Researcher: The target is the Bacillales sporulation protein YqfC: MAKSFLQQMRKWMTQKMDLPEDVMMDLPRVTMIGQIHIYIENHRGLLTFTDREVRLLLKQGQLLIKGEQFVIKMILPEEILLQGKIVEVIYLEQ

The starting nanobody, numbered sequentially, is: QVQLVESGGGVVQPGRSLRLSCAASGSISSFDSVGWYRQAPGKQRELVASIMIKGDITNYADSVKGRFTISRDNSKNTMYLQMNSLKPEDTAVYYCYAFTLEDPTSGTRTAKYYWGQGTQVTVSS

The two are predicted to dock like this:
């Protein structure tokens, strides 16, 4: 997936929704393309990874992604692109 | 333990170039991704450039595309950031990073992130 396309879409959504840029930089952004790709921005670290479960630290709480056959296609300190069958995306308070 | 050490920062005038280096104590080709972040005072750190080691795929922030080039020399375990046409808004502490997934025994992988201590780049007239 081209990272520049996702960044351009994020810019358009920021402008259209009239959100302050500092708020947008703090919030986790989750983009799903069907049930086969999930792109997460602004996470605060990958905690655990298996082929069925991914757990990410957020600024507040955690993000839990459950599914099957997970493969990390891209990983950066605050961004991850995951491929696989996505079953659940859960925000956890911690 | 992997250690990363940045060098090459300094004070330069707008329009000039700098080359940053990041030396690793281990093999660069063994990581999943490596790259550079920067942080200006009072701001959140932001990605500048990265290399996904598998596939040798590079990524750049929009603000530096066409001006900055990330590269690596596996024989020296060093990555580089060539910064051309520097602007005052490029002023920041630049950090190199490395990331790997480790699978110690159980099939559950855990993330390991390594960061350098940073090198200051200042662009002012």
């Amino acid at each position: 997936m081209a990272k520049s396309f996702l960044q351009q879409m994020r810019k358009w959504m920021t402008q259209k929704m009239d959100l302050p840029e500092d708020v947008m930089m703090d919030l986790p952004r989750v983009t799903m393309i069907g049930q086969i790709h999930i792109y997460i921005e602004n996470h605060r670290g990958l905690l655990t990874f298996t082929d069925r479960e991914v757990r990410l630290l957020l600024k507040q709480g955690q993000l839990l992604i459950k599914g099957e056959q997970f493969v990390i296609k891209m990983i950066l300190p605050e961004e991850i692109l995951l491929q696989g069958k996505i079953v659940e995306v859960i925000y956890l308070e911690q | 333990q992997v250690q990363l050490v940045e060098s090459g920062g300094g004070v330069v005038q707008p329009g000039r170039s700098l080359r940053l280096s990041c030396a690793a104590s281990g093999s660069i080709s063994s990581f999943d991704s490596v790259g550079w972040y920067r942080q200006a005072p009072g701001k959140q750190r932001e990605l500048v450039a990265s290399i996904m080691i598998k596939g040798d795929i590079t990524n750049y922030a929009d603000s530096v595309k066409g001006r900055f080039t990330i590269s690596r020399d596996n024989s020296k375990n060093t990555m580089y950031l060539q910064m051309n046409s520097l602007k005052p808004e490029d002023t920041a502490v630049y950090y190199c990073y490395a990331f790997t997934l480790e699978d110690p025994t159980s099939g559950t992988r855990t993330a390991k992130y390594y960061w350098g201590q940073g090198t200051q780049v200042t662009v002012s007239s």

How does it sit?

Modeller: It has no reliable placement on the target. All structures and binding effects here are a model's predictions, not measurements.

Researcher: The first trial is Y97F+F99Y+Y113F, all in CDR3, with no established contacts. Can I order it without risking binding?

Modeller: No, predicted binding drops. Shuffling hydroxyls among these aromatic rings leaves the pose unresolved, so contacts offer no explanation.

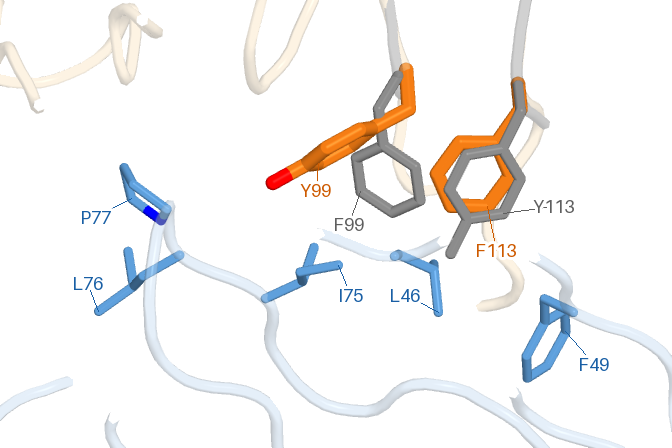
Y113F and F99Y near target L46, F49 and I75–P77, with the old binder laid onto the new pose; old side chains are gray, new ones orange and target residues blue. These views use one predicted model apiece and draw its polar contacts as dashes; the description keeps to bonds found in a majority of the models.

Researcher: Would you keep or drop D32F+Y97S+T108F, in CDR1 and CDR3, again without known partners?

Modeller: Drop it; modelled binding suffers. The placement remains too uncertain to say why.

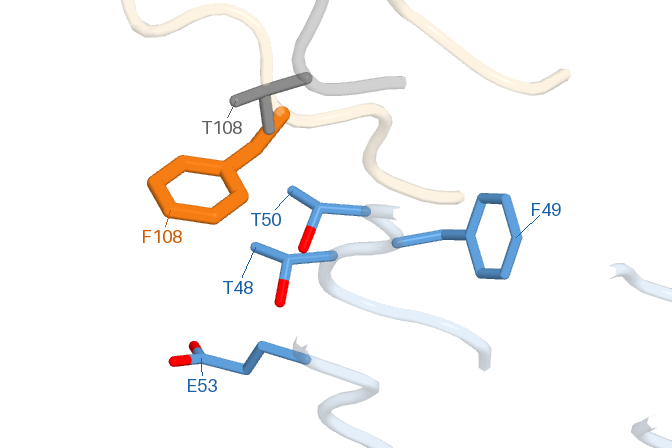
T108F with target T48, F49, T50 and E53.

Researcher: Would F99I+R109L+Y113N, at CDR3 positions with no defined contacts, give me a better binder?

Modeller: Yes, a far better one in the prediction, and it becomes the best design so far. A clear pose emerges. Binder I99 nestles against target I75, L76 and P77, while binder N113 grazes that proline. Binder L109 rests on target F49, and their backbones hydrogen-bond. Aliphatic side chains plausibly suit these nonpolar surfaces, though no single substitution can take the credit.

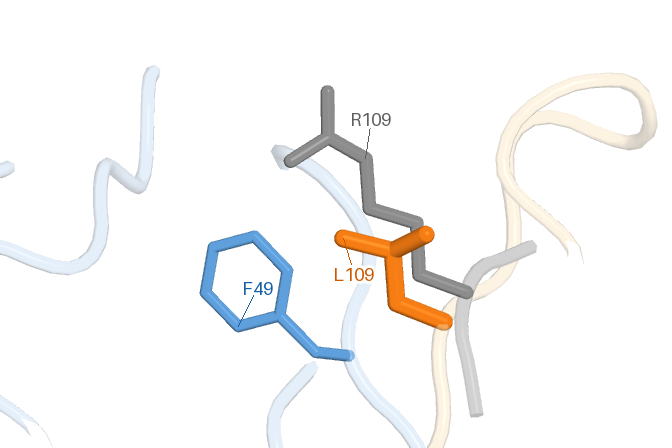
R109L beside target F49.

Researcher: I57S+D103E+K112I changes CDR2 and CDR3 residues that make no lasting contact. True or false: it boosts affinity.

Modeller: True, predicted affinity rises, and all three carry forward. The new residues also stay off the target, but binder framework R45 gains a salt bridge to target E78. Any benefit is probably indirect.

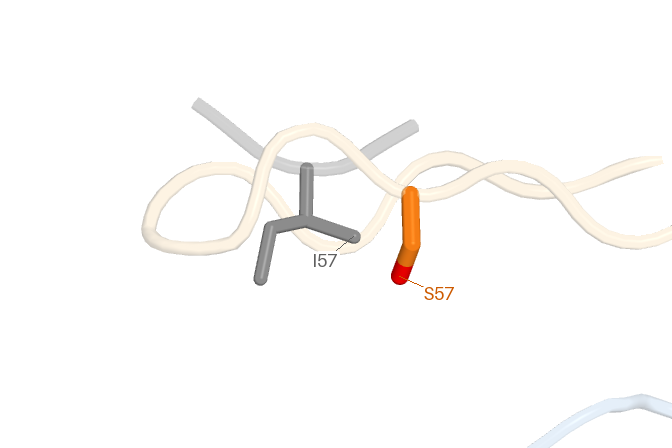
I57S, with no target residue close enough to draw.

Researcher: Binder N59 leans on target K3, and binder I99 on target I75–P77. Binder A111 touches target L46 and shares a backbone hydrogen bond with it. Is binding worse or better with N59Q+I99Y+A111G?

Modeller: Far worse, by the prediction. Q59 only brushes target M74 and L76. G111 keeps the hydrogen bond but has no methyl to pack. Y99 covers the same patch, and binder N113 settles against target P77, yet binder S33 and M52 stop packing against target I75. The larger ring may push those neighbours away, although the glycine could also be costly.

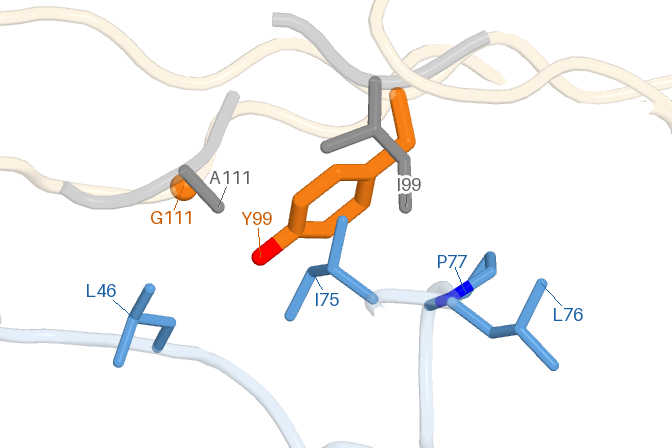
I99Y and A111G with target L46 and I75–P77.

Researcher: Binder Y97 lies against target P77, while binder L109 and A111 hold target F49 and L46. Is Y97G+L109F+A111M a stronger binder?

Modeller: No, it is predicted to be much weaker, and loses its defined pose. Aromatic rings pack well against proline, so removing one may hurt, as may crowding the backbone pairing with two larger side chains.

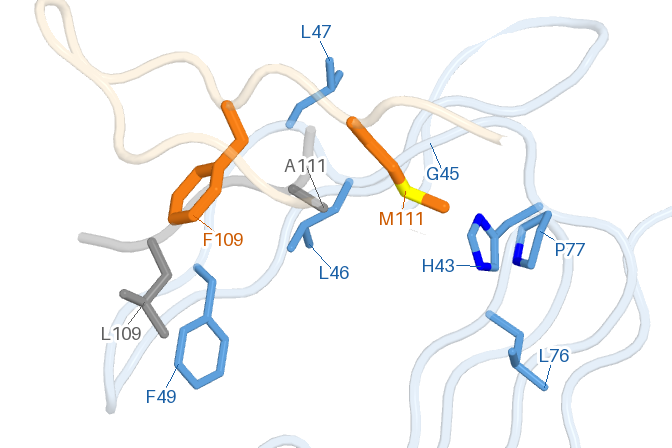
A111M and L109F with target L46, L47, F49, L76 and P77.

Researcher: Binder G107 skims target F49 and T50, and binder T108 sits against target T50. Can I order G107Y+T108S without losing binding?

Modeller: No, expected binding falls. Y107 gains no real contact for its size, and S108 only brushes target T48–T50. Threonine's lost methyl may matter, or the loop may need glycine's flexibility.

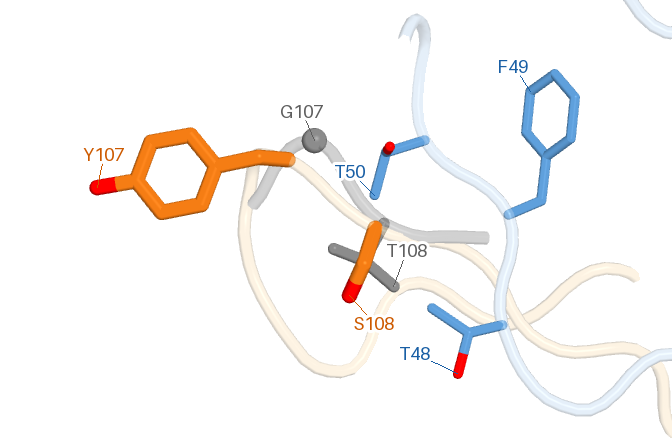
T108S and G107Y beside target T48, F49 and T50.

Researcher: N59T+I99V revisits the residues touching target K3 and I75–P77. Keep or drop?

Modeller: Either way; predicted binding hardly shifts, and it is not adopted. Both contacts persist, while binder M52 reaches target L76 and binder N113 reaches target P77. Valine, branched and nonpolar like isoleucine, seems adequate here.

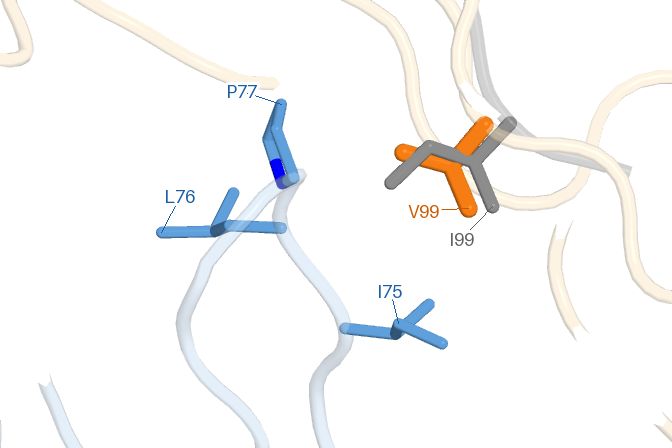
I99V against target I75, L76 and P77.

Researcher: Neither binder G55 in CDR2 nor P104 in CDR3 contacts the target steadily. Would G55D+P104I give me a better binder?

Modeller: Yes, a better one as modelled, making it the best design so far. D55 stays clear, and I104 just reaches target T48. So faint a contact explains little; replacing a glycine and a proline may alter the loops' preferred shapes.

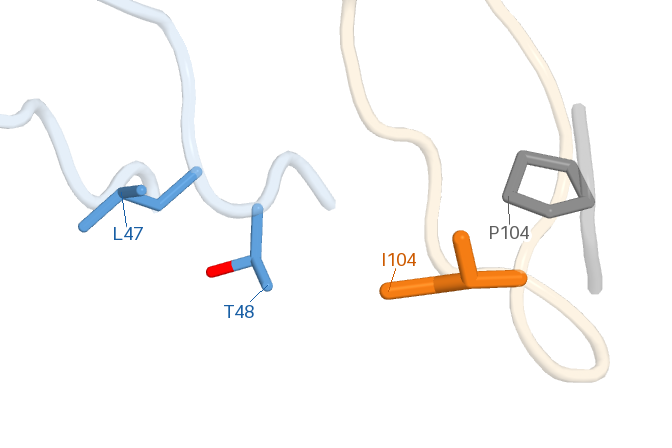
P104I near target L47 and T48.

Researcher: K54S+E102V+T105R alters CDR2 and CDR3 residues lying off the interface. True or false: affinity goes up.

Modeller: False; computed affinity stays about level, so nothing carries forward. Only R105 reaches the target, grazing its T48, which suggests these charges matter little.

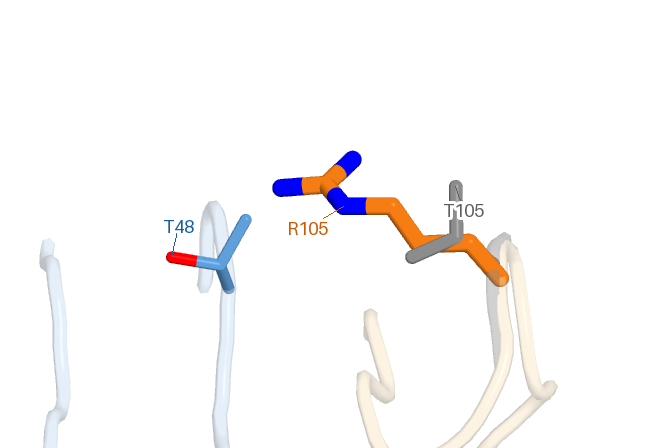
T105R near target T48.

Researcher: Binder S33 in CDR1 touches target I75 and hydrogen-bonds to its backbone. Binder I99 shares that patch, and binder L109 pairs with target F49. Worse or better with S33F+I99Y+L109M?

Modeller: Much worse, the prediction says, with no dependable pose left. Phenylalanine cannot make serine's side-chain hydrogen bond, and two new rings probably crowd target I75.

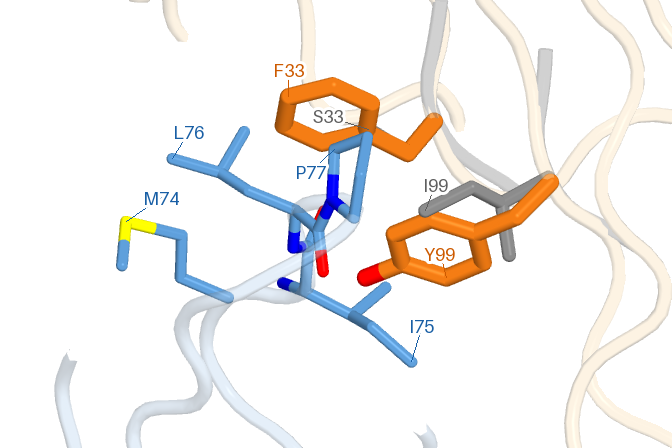
I99Y and S33F near target M74–P77, with the variant laid onto the earlier design's pose.

Researcher: Is V34I+T100Q+S106P, at CDR1 and CDR3 positions without steady contacts, a stronger binder?

Modeller: No, it is predicted to bind about as well, and is set aside. The replacements also miss the target, which probably explains the tolerance.

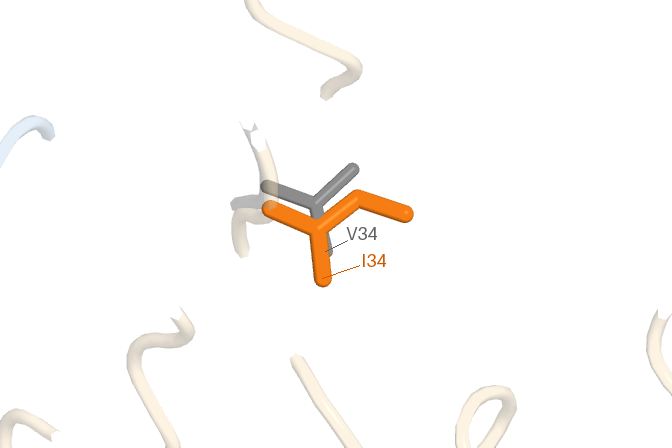
V34I, with no target residue within drawing range.

Researcher: Can I order I53V+E102V+L109S without losing binding? Of these, only binder L109 engages the target, through side chain and backbone at target F49.

Modeller: Yes, binding is expected to hold, though the variant is not adopted. V53 and V102 remain out of contact. S109 gives up the packing but keeps the backbone hydrogen bond, suggesting that in this established pose the main chain matters more than the leucine.

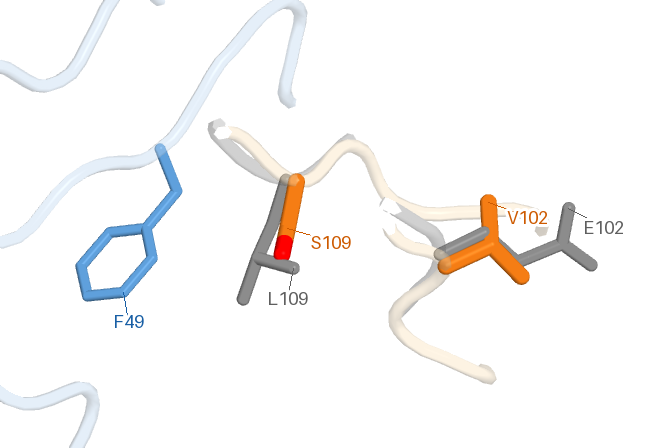
L109S and E102V, with target F49.

Researcher: Keep or drop K54R+T100L+T105R, where none of the old residues holds a contact?

Modeller: Either way; modelled binding is much the same, and the best design so far stands. R105 again skims target T48 and the others touch nothing steadily, so little changes at the interface.

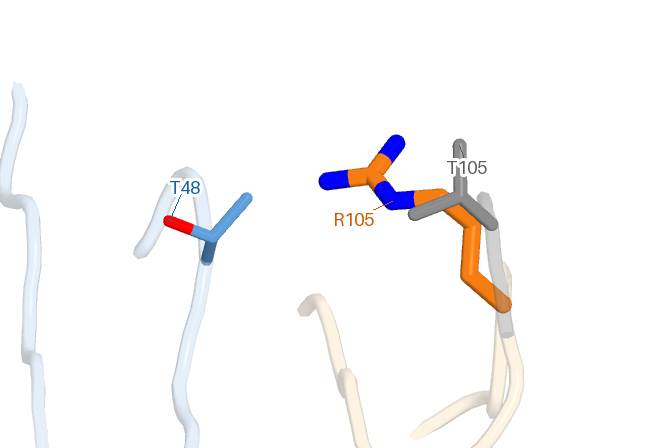
T105R beside target T48.

Researcher: Binder T110 hydrogen-bonds to the backbone of target L46 and L47. Binder Y97 meets target P77, and binder L109 meets target F49. Would Y97W+L109T+T110H give me a better binder?

Modeller: No, a worse one in the prediction. W97 spreads onto target L76, but binder M52 loses target I75. T109 retains only the backbone bond, as serine does, while H110 loses threonine's hydrogen bonds. That missing hydroxyl is a likely cost, though tryptophan may contribute.

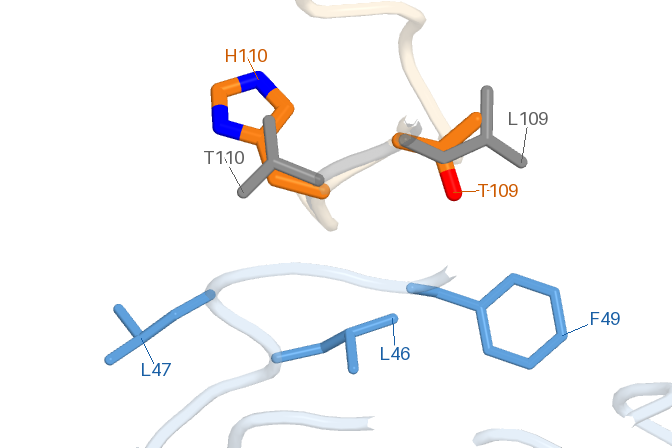
L109T and T110H with target L46, L47 and F49.

Researcher: Binder Y97 and I99 cover target I75–P77 between them, and binder T108 rests on target T48 and T50. True or false: Y97N+I99V+T108W boosts affinity.

Modeller: False; predicted affinity falls sharply and the pose becomes uncertain. Since valine is tolerated earlier, suspicion falls on losing the ring at 97 or forcing tryptophan against the target's strand.

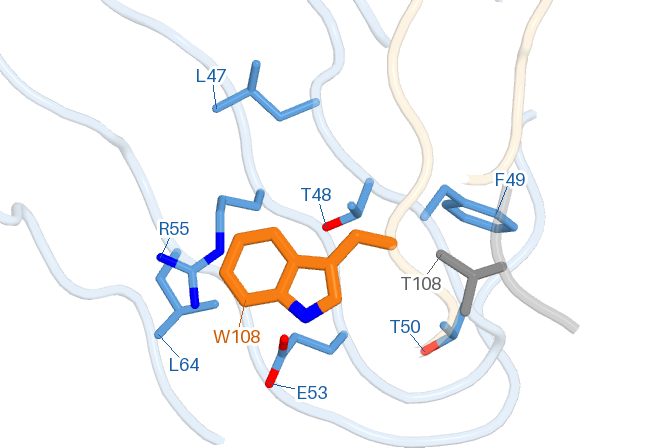
T108W near target T48–T50, E53 and R55, with the variant laid onto the earlier design's pose.

Researcher: Y97W+I99V+I104F changes that same pair on target I75–P77, plus the isoleucine grazing target T48. Worse or better?

Modeller: Worse, as modelled. F104 loses touch, V99 keeps its patch and W97 adds target L76. Binder L101 and N113 gain contacts, but binder S33 and M52 no longer pack against target I75, and binder R45 approaches the like-charged target R44. Both W97 variants lose that M52 contact, hinting that the larger ring shifts the fit.

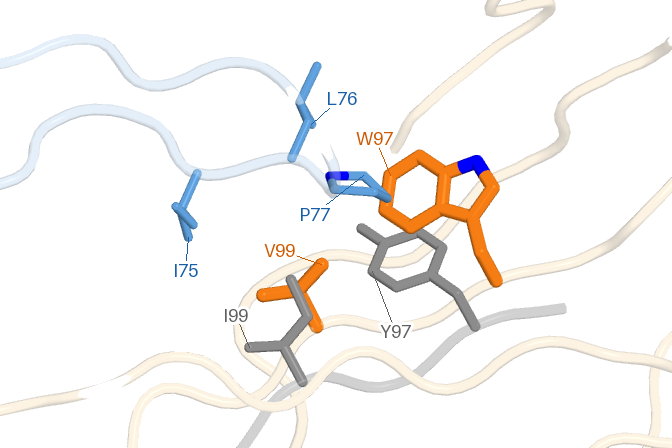
I99V and Y97W against target I75, L76 and P77.

Researcher: Which design is best overall?

Modeller: The one combining F99I+R109L+Y113N, I57S+D103E+K112I and G55D+P104I. It is predicted to bind far better than the start, with a confident interface: QVQLVESGGGVVQPGRSLRLSCAASGSISSFDSVGWYRQAPGKQRELVASIMIKDDSTNYADSVKGRFTISRDNSKNTMYLQMNSLKPEDTAVYYCYAITLEEITSGTLTAINYWGQGTQVTVSS

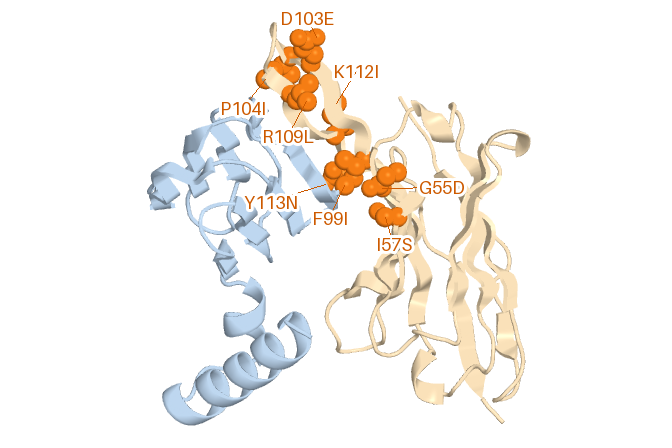
The final complex, target pale blue and binder pale orange, with side chains that differ from the start as orange spheres.

Researcher: What does this target want from a binder?

Modeller: The predictions favor gripping two areas. Along target L46–T50, binder 109 and 111 pair backbone to backbone. Threonine suits 108 for packing and 110 for hydrogen bonding, alanine suits 111, and 109 accepts leucine or serine.

The largely nonpolar stretch around target I72–P77 favors isoleucine or valine at binder 99, tyrosine at 97 and a small hydrogen-bonding serine at 33. Binder M52 and L101 add packing, as do framework Y37, L47 and W115. Binder R45 pairs with target E78, and binder Q44 touches target M25.

Although substitutions always come in groups, the predictions argue against rings at binder 33, 99 or 108, replacing Y97, and removing T110's hydroxyl.